# Side-chain replacements in a minibinder against a DUF7768 protein

The starting design is a 65-residue minibinder that lays two helices against a DUF7768 domain-containing protein from Eubacteriales. All structures and outcomes described here are computational predictions, untested by experiment.

Target sequence, possibly a single domain: MSREKLIYIASPYAGDIETNTAFAKKACWYAIHQGHTPIAVHLLYPQMLDDAEPTEREIGLRLGHRVLEVCDELWLCGGRVSSGMAREIEEAQRLGIPIRQIGELEIKQEALPAEMEQSEAPGQSMGMA

Starting binder: MDLEAMTPRKIGTLLFVLKITIDMLEAEGDDSPEDRIAYAQLLSTYRRAMKVKAKQWAANGGKPQ

The predicted pose of the binder on its target:
Amino acid sequence: MSREKLIYIASPYAGDIETNTAFAKKACWYAIHQGHTPIAVHLLYPQMLDDAEPTEREIGLRLGHRVLEVCDELWLCGGRVSSGMAREIEEAQRLGIPIRQIGELEIKQEALPAEMEQSEAPGQSMGMA
Amino acid sequence: MDLEAMTPRKIGTLLFVLKITIDMLEAEGDDSPEDRIAYAQLLSTYRRAMKVKAKQWAANGGKPQ
């Protein structure tokens, strides 16, 4: 049972934080659907650190590098590579951790089987009131 | 992944980040199937990592860290 992997999720955060956070959660869901355990540290940093402060940004990046050390693979999620992601790529290369690219389309379709999409309640209505 | 092959430092790092992720999902998540599945997967990995840490702790004479 060594096929389950610990996946470092690399995706954008800065900019449209709400959209990027939702995308990161979808990337985590994609990894779970593939049978893996995702770790998305950029969902964690803003809970304790201000990414706009240079010192706190550096602390967050160093935390991410420590986490990357325990992961089996780094997944580059989406089509964009931010400056933070570029540093994660460099660190993964230094550590010899495999890097995979996972496209935005694949991530947004993580629950392509109808059973998974049905659980997202496509038939919701307000007709009961 | 081979949790039992991880050093105590690596297990500690994993536990730290998993705990924060789990707490975030508890605070932000609803009863959606997606959140429940992600939460359950993370909890399973967290519990397995905790068992490895307990083994390492016992083997090291109960020394912290």
């Amino acid at each position: 049972m060594s096929r389950e992997k610990l996946i470092y999720i690399a995706s954008p955060y800065a900019g449209d934080i709400e959209t990027n956070t939702a995308f990161a959660k979808k990337a985590c869901w994609y990894a779970i659907h593939q049978g893996h355990t995702p770790i998305a540290v950029h969902l964690l940093y803003p809970q304790m650190l201000d990414d706009a402060e240079p010192t706190e940004r550096e602390i967050g990046l160093r935390l991410g590098h420590r986490v990357l050390e325990v992961c089996d693979e780094l997944w580059l999620c989406g089509g964009r590579v931010s400056s933070g992601m570029a540093r994660e790529i460099e660190e993964a290369q230094r550590l010899g951790i495999p890097i995979r690219q996972i496209g935005e389309l694949e991530i947004k379709q993580e629950a392509l089987p109808a059973e998974m999409e049905q659980s997202e309640a496509p038939g919701q209505s307000m007709g009961m009131a | 992944m081979d949790l039992e092959a991880m050093t105590p430092r690596k297990i500690g790092t994993l536990l730290f980040v998993l705990k924060i992720t789990i707490d975030m999902l508890e605070a932000e998540g609803d009863d959606s199937p997606e959140d429940r599945i992600a939460y359950a997967q993370l909890l399973s990995t967290y519990r397995r990592a905790m068992k490895v840490k307990a083994k390492q702790w016992a083997a090291n004479g109960g020394k912290p860290q």

On the binder's first helix, T13, L14, V17, I20 and M24 cover a hydrophobic surface that includes target L6, I39, L44, V67 and V70. The second helix makes more polar contacts: T45 hydrogen-bonds to target T37, and R48 forms a salt bridge with target E4. Binder M1 also meets E4, backbone to backbone. Each round modifies the best design so far, called the parent.

## 1. R9H+V17W

R9H+V17W leaves predicted affinity about level, and the parent stays. H9 gives up a salt bridge with target E69 but also escapes the like charge of target R66. W17 reaches target A40 and V41, while two hydrogen bonds from the second helix disappear. Gains and losses may cancel.

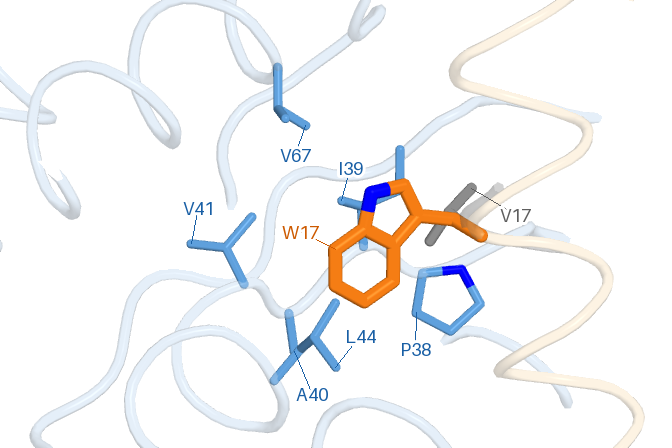
V17W near target I39, A40, V41 and L44, with the old binder overlaid on the new pose (old side chain gray, new orange, target residues blue). In every panel, a dashed line is a polar contact in that particular model; only those that persist from model to model count as bonds in the text.

## 2. I37A

With I37A, the design performs much like its parent in silico and is not kept. The second-helix isoleucine only grazes target W29 and I32, so shortening it probably sacrifices little.

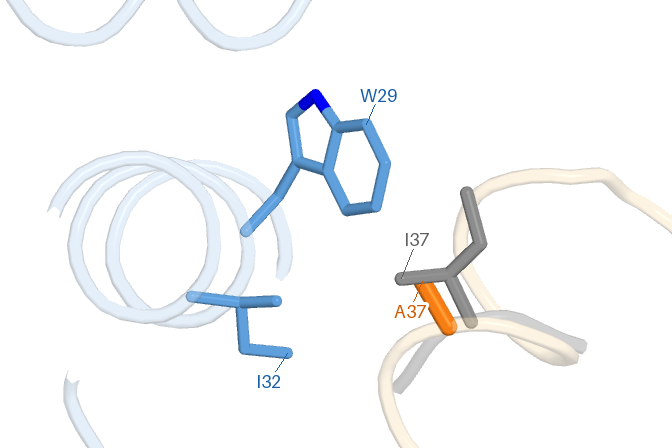
I37A beside target W29 and I32.

## 3. L42N+R48K

L42N+R48K is predicted to bind worse. In the parent's second helix, L42 brushes target T37 and P38, and R48 pairs with target E4. Lysine keeps the charge with less reach, but the variant cannot be placed reliably, leaving the cause open.

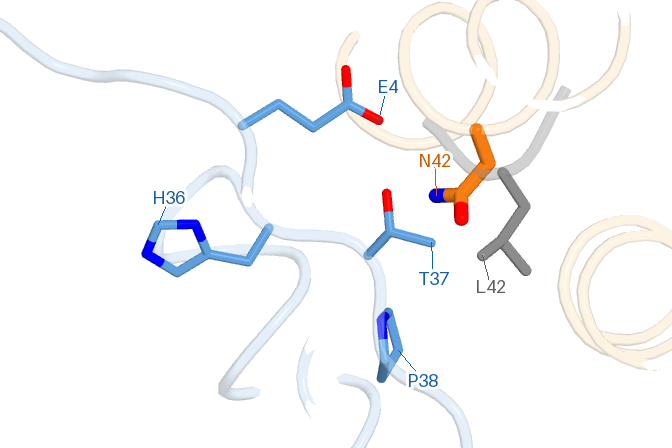
L42N near target T37 and P38.

## 4. A38Y

Predicted affinity rises sharply with A38Y, which becomes the parent. Alanine on the second helix scarcely reaches target I32, whereas tyrosine lies against target C28, I32 and P38. The ring plausibly fills vacant hydrophobic space. Nearby, binder D35 gains a salt bridge with target K25, and binder I37 settles against target I32.

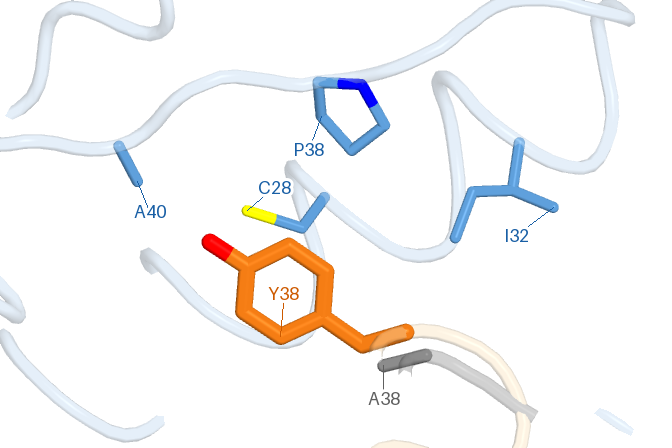
A38Y among target C28, I32, P38 and A40.

## 5. D30V+T45N

D30V+T45N underperforms in silico. Loop position 30 loses a marginal contact with target K25. N45 keeps the hydrogen bond to target T37 and adds one to target E4, but binder M1 loses its backbone pairing with that glutamate. The new bond may come at the expense of a more useful one.

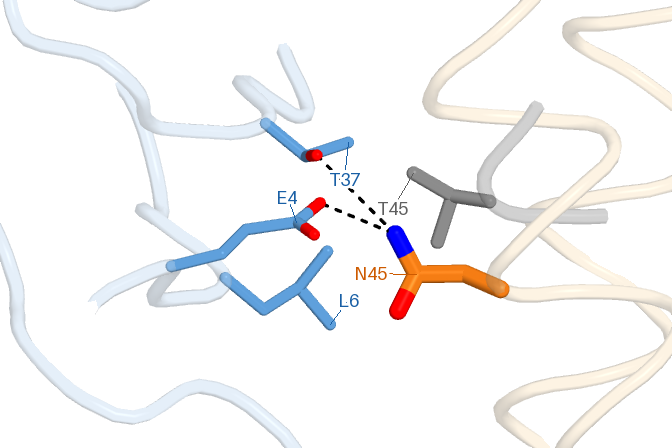
T45N near target E4, L6 and T37.

## 6. Q41V+R48P

Q41V+R48P lowers predicted affinity steeply. Valine cannot reproduce glutamine's hydrogen bonds to target E4 and T37, and proline removes the salt bridge to E4. Lacking a backbone NH, proline may also distort the second helix.

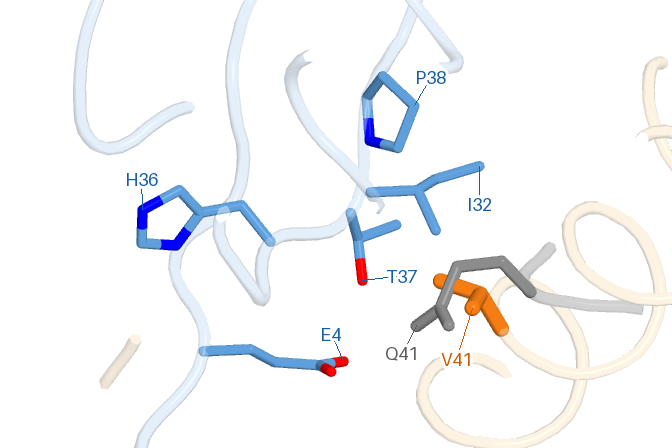
Q41V near target E4, I32 and T37.

## 7. K10V+L42P

The K10V+L42P variant is predicted to bind far worse. K10 had rested against target V70, while L42 made only glancing contact. No dependable pose emerges, though a proline within the second helix could disturb its interface neighbours Y38 and Q41.

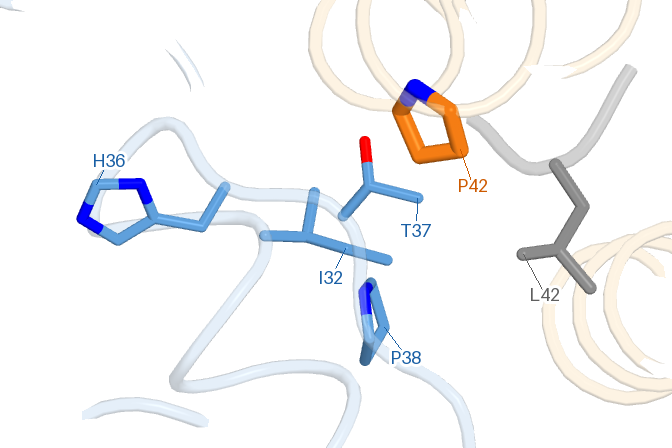
L42P near target H36, T37 and P38.

## 8. L18F+Y38F

L18F+Y38F underperforms heavily in silico. L18 has no lasting target contact, so a ring there might upset the binder's own packing. F38 lacks the hydroxyl of the tyrosine that lay against target C28, I32 and P38. The variant's placement is uncertain, and neither replacement can be singled out.

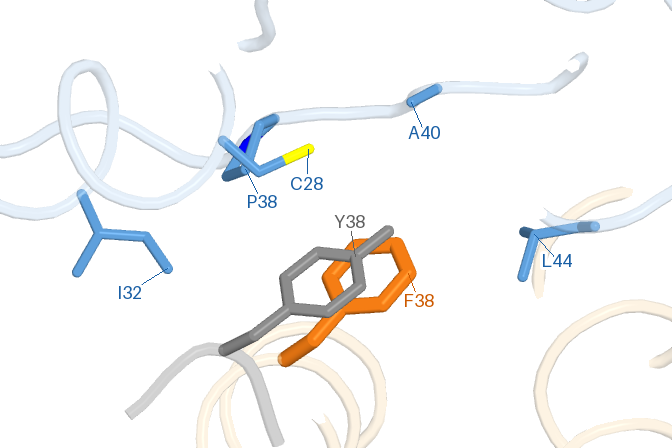
Y38F among target C28, I32, P38 and A40.

## 9. E28K

Predicted affinity falls sharply with E28K. The glutamate, at the end of the first helix, only skims target Q47 in the parent. Lysine puts a positive charge close to target K25, making repulsion a likely explanation.

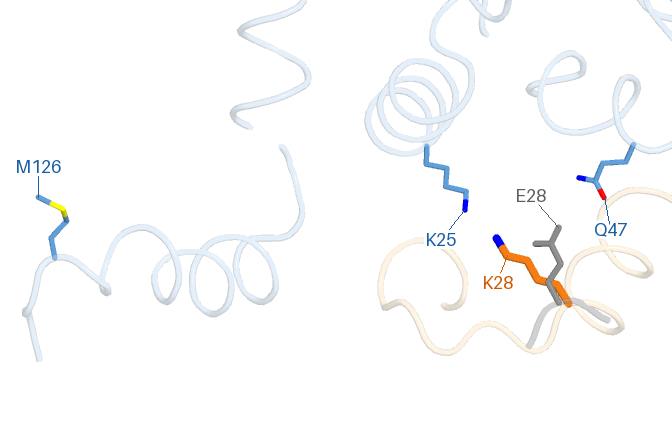
E28K near target K25 and Q47.

## 10. E34K

E34K makes no appreciable difference in silico and is set aside. This second-helix position trades a salt bridge with target K26 for contact with target W29 and a hydrogen bond to the backbone of target A111, apparently an even exchange.

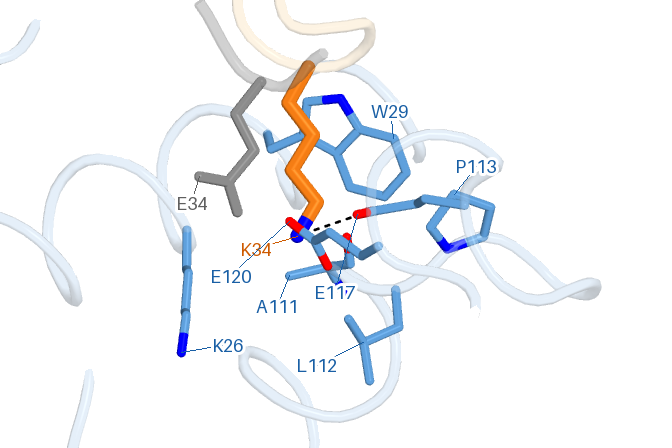
E34K near target K26, W29 and A111.

## 11. E28N+E34I

E28N+E34I outperforms the parent in silico and is carried forward with A38Y. Neutral N28 turns a faint contact with target Q47 into a hydrogen bond. I34 gives up the salt bridge with target K26 and leans on target K25, presumably along its hydrocarbon stem. Either replacement, or both, could supply the gain.

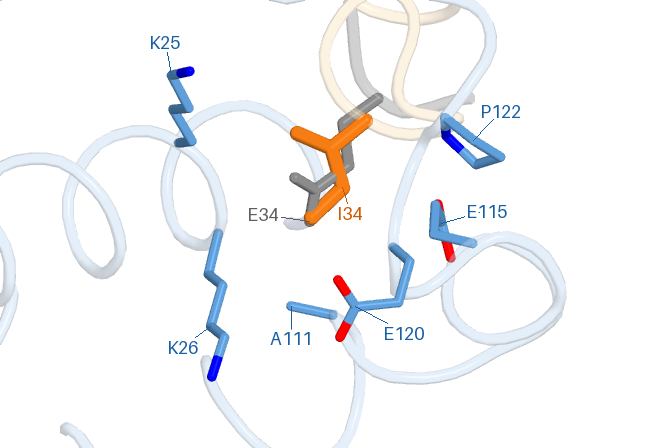
E34I near target K25 and K26.

## 12. R48N

With R48N, predicted affinity falls steeply. The salt bridge to target E4 disappears, and the short, neutral asparagine finds no stable partner. This single replacement suggests that arginine's charge and reach matter here.

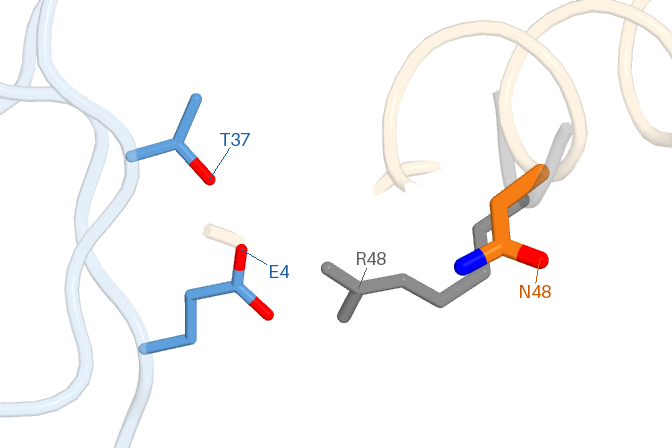
R48N near target E4 and T37.

## 13. I20A+I37A

I20A+I37A is predicted to bind better, and both alanines join the parent. A20 still touches target L44, and A37 keeps target W29 while losing target I32. Binder P33 gains contact with target A114. Smaller side chains may let the helices seat more comfortably. I37A alone was neutral in round 2, but in a different parent, so the credit remains unassigned.

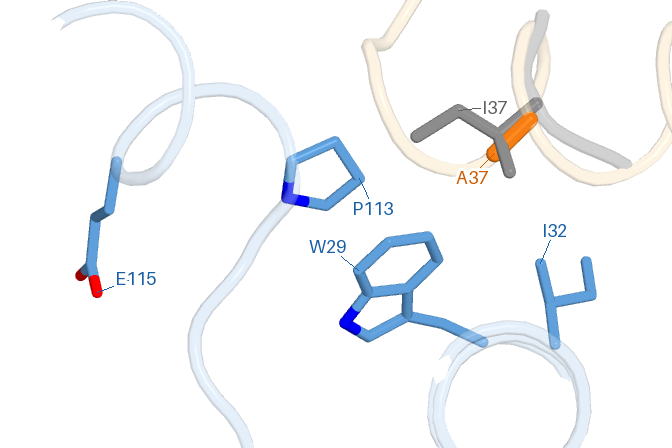
I37A near target W29, I32 and P113.

## 14. A40F

Predicted affinity holds steady with A40F, and the parent is retained. Neither side chain at this second-helix position engages the target consistently, so the ring seems to add nothing to the interface.

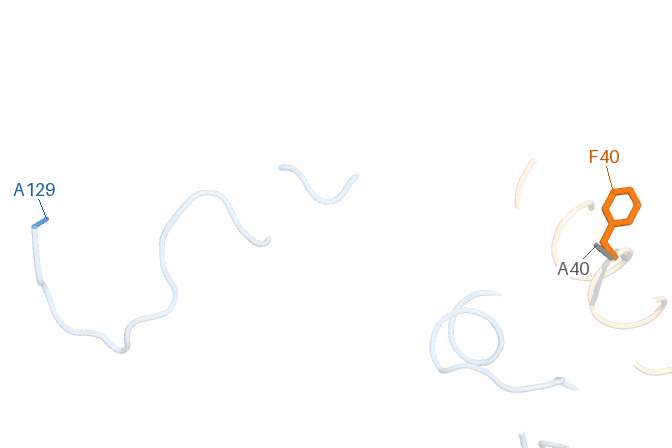
A40F with target A129.

## 15. L14Q+P33V

L14Q+P33V is predicted to bind much worse. In the parent, L14 sits against target L6 and V70, and P33 against target P113 and A114. Burying a polar amide at position 14 could be costly, but the variant has no trustworthy pose to confirm this.

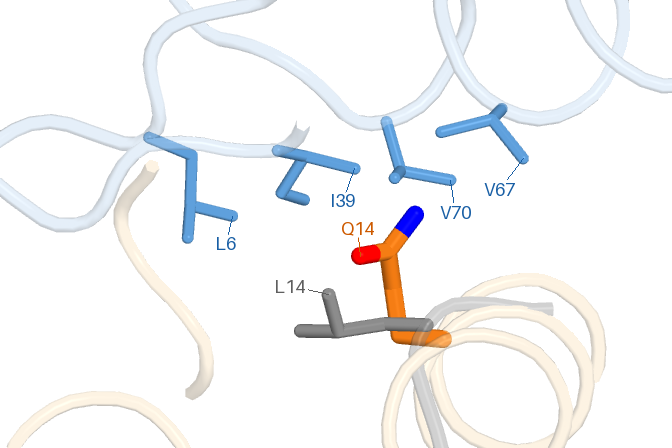
L14Q near target L6, I39 and V70, with the variant overlaid on the parent's pose.

## 16. M1N+L14W

M1N+L14W underperforms by a wide margin in silico. N1 loses methionine's contacts with target E4, K5 and L6, and binder D2 ends up near the like charge of target D72. W14 touches more of the target than leucine did, adding T37, I39 and C71, yet binder T13 loses target V67. The loosened terminus, the bulky ring or both may be responsible.

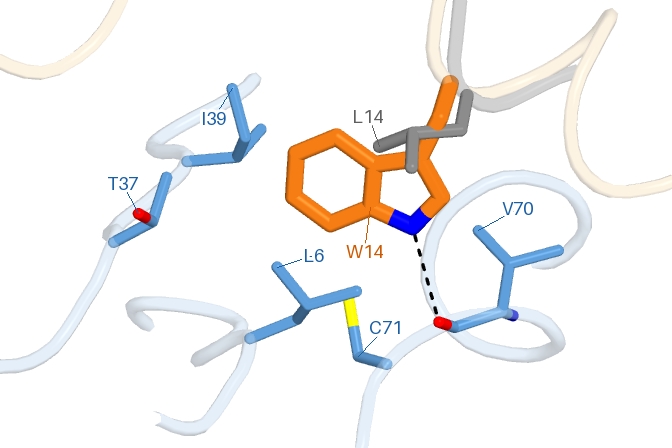
L14W among target L6, T37, I39, V70 and C71.

## 17. D31E+P33T

D31E+P33T roughly matches the parent in silico and is not adopted. Loop position 31 loses only a fleeting contact with target M128. T33 keeps target A114 and exchanges target P113 for W29, suggesting that proline is dispensable here.

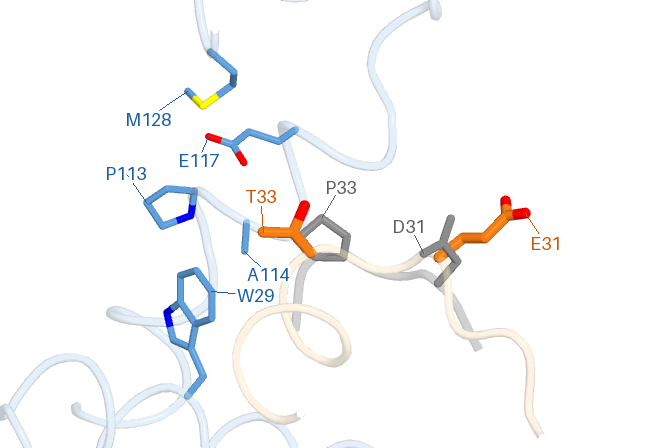
P33T and D31E near target W29, P113, A114 and M128.

## 18. N28E+P33I

Predicted affinity barely moves with N28E+P33I, so the parent stands. The restored glutamate forms a salt bridge with target K25 in place of the hydrogen bond to target Q47, perhaps an equivalent interaction. I33, like threonine before it, touches target W29 and A114.

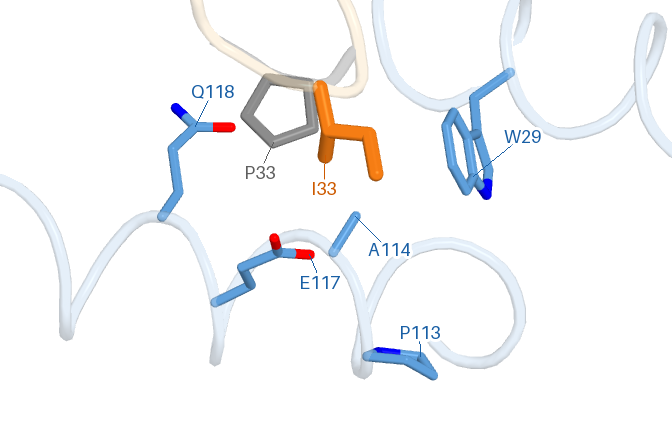
P33I near target W29, P113 and A114.

## 19. L14A+R48Y

L14A+R48Y lowers predicted affinity. A14 loses target L6 and hardly reaches target V70, while Y48 offers no substitute for the salt bridge to target E4. Both losses could contribute.

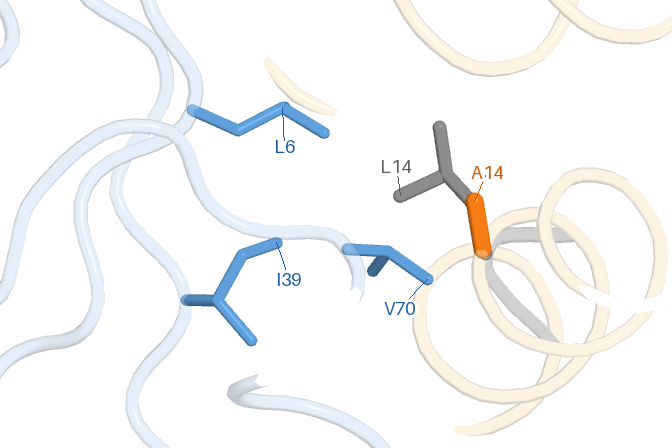
L14A near target L6, I39 and V70.

## The resulting design and what the target favors

The best design is that of round 13, I20A+E28N+E34I+I37A+A38Y, which is predicted to bind far better than the start and has a confidently modelled interface.

Final binder: MDLEAMTPRKIGTLLFVLKATIDMLEANGDDSPIDRAYYAQLLSTYRRAMKVKAKQWAANGGKPQ

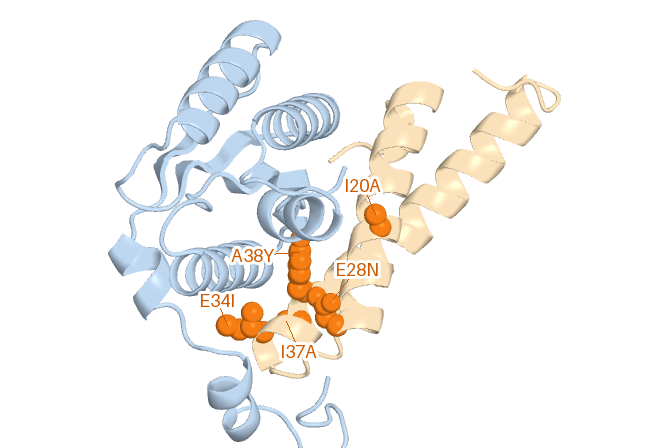
The final complex, with the target pale blue, the binder pale orange and side chains that differ from the start as orange spheres.

The predictions most clearly favor two residues on the binder's second helix. Tyrosine at 38 lies against target C28 and P38 and hydrogen-bonds to the backbone of target A40, while arginine at 48 pairs with target E4. Between them, Q41 and T45 supply hydrogen bonds to target T37.

On the first helix, the favored design covers the hydrophobic surface with medium-sized L14, V17 and M24, while M1 holds the terminus against target E4. Evidence from paired replacements supports leucine at 14, alanines at 20 and 37, and asparagine at 28 with isoleucine at 34. Position 28 also appears to accept glutamate, and positions 33 and 40 are tolerant.

The predictions argue against a positive charge at binder position 28, beside target K25, and against giving up R48. Less directly, they disfavor proline in the middle of the second helix and a polar, tiny or very bulky side chain at position 14.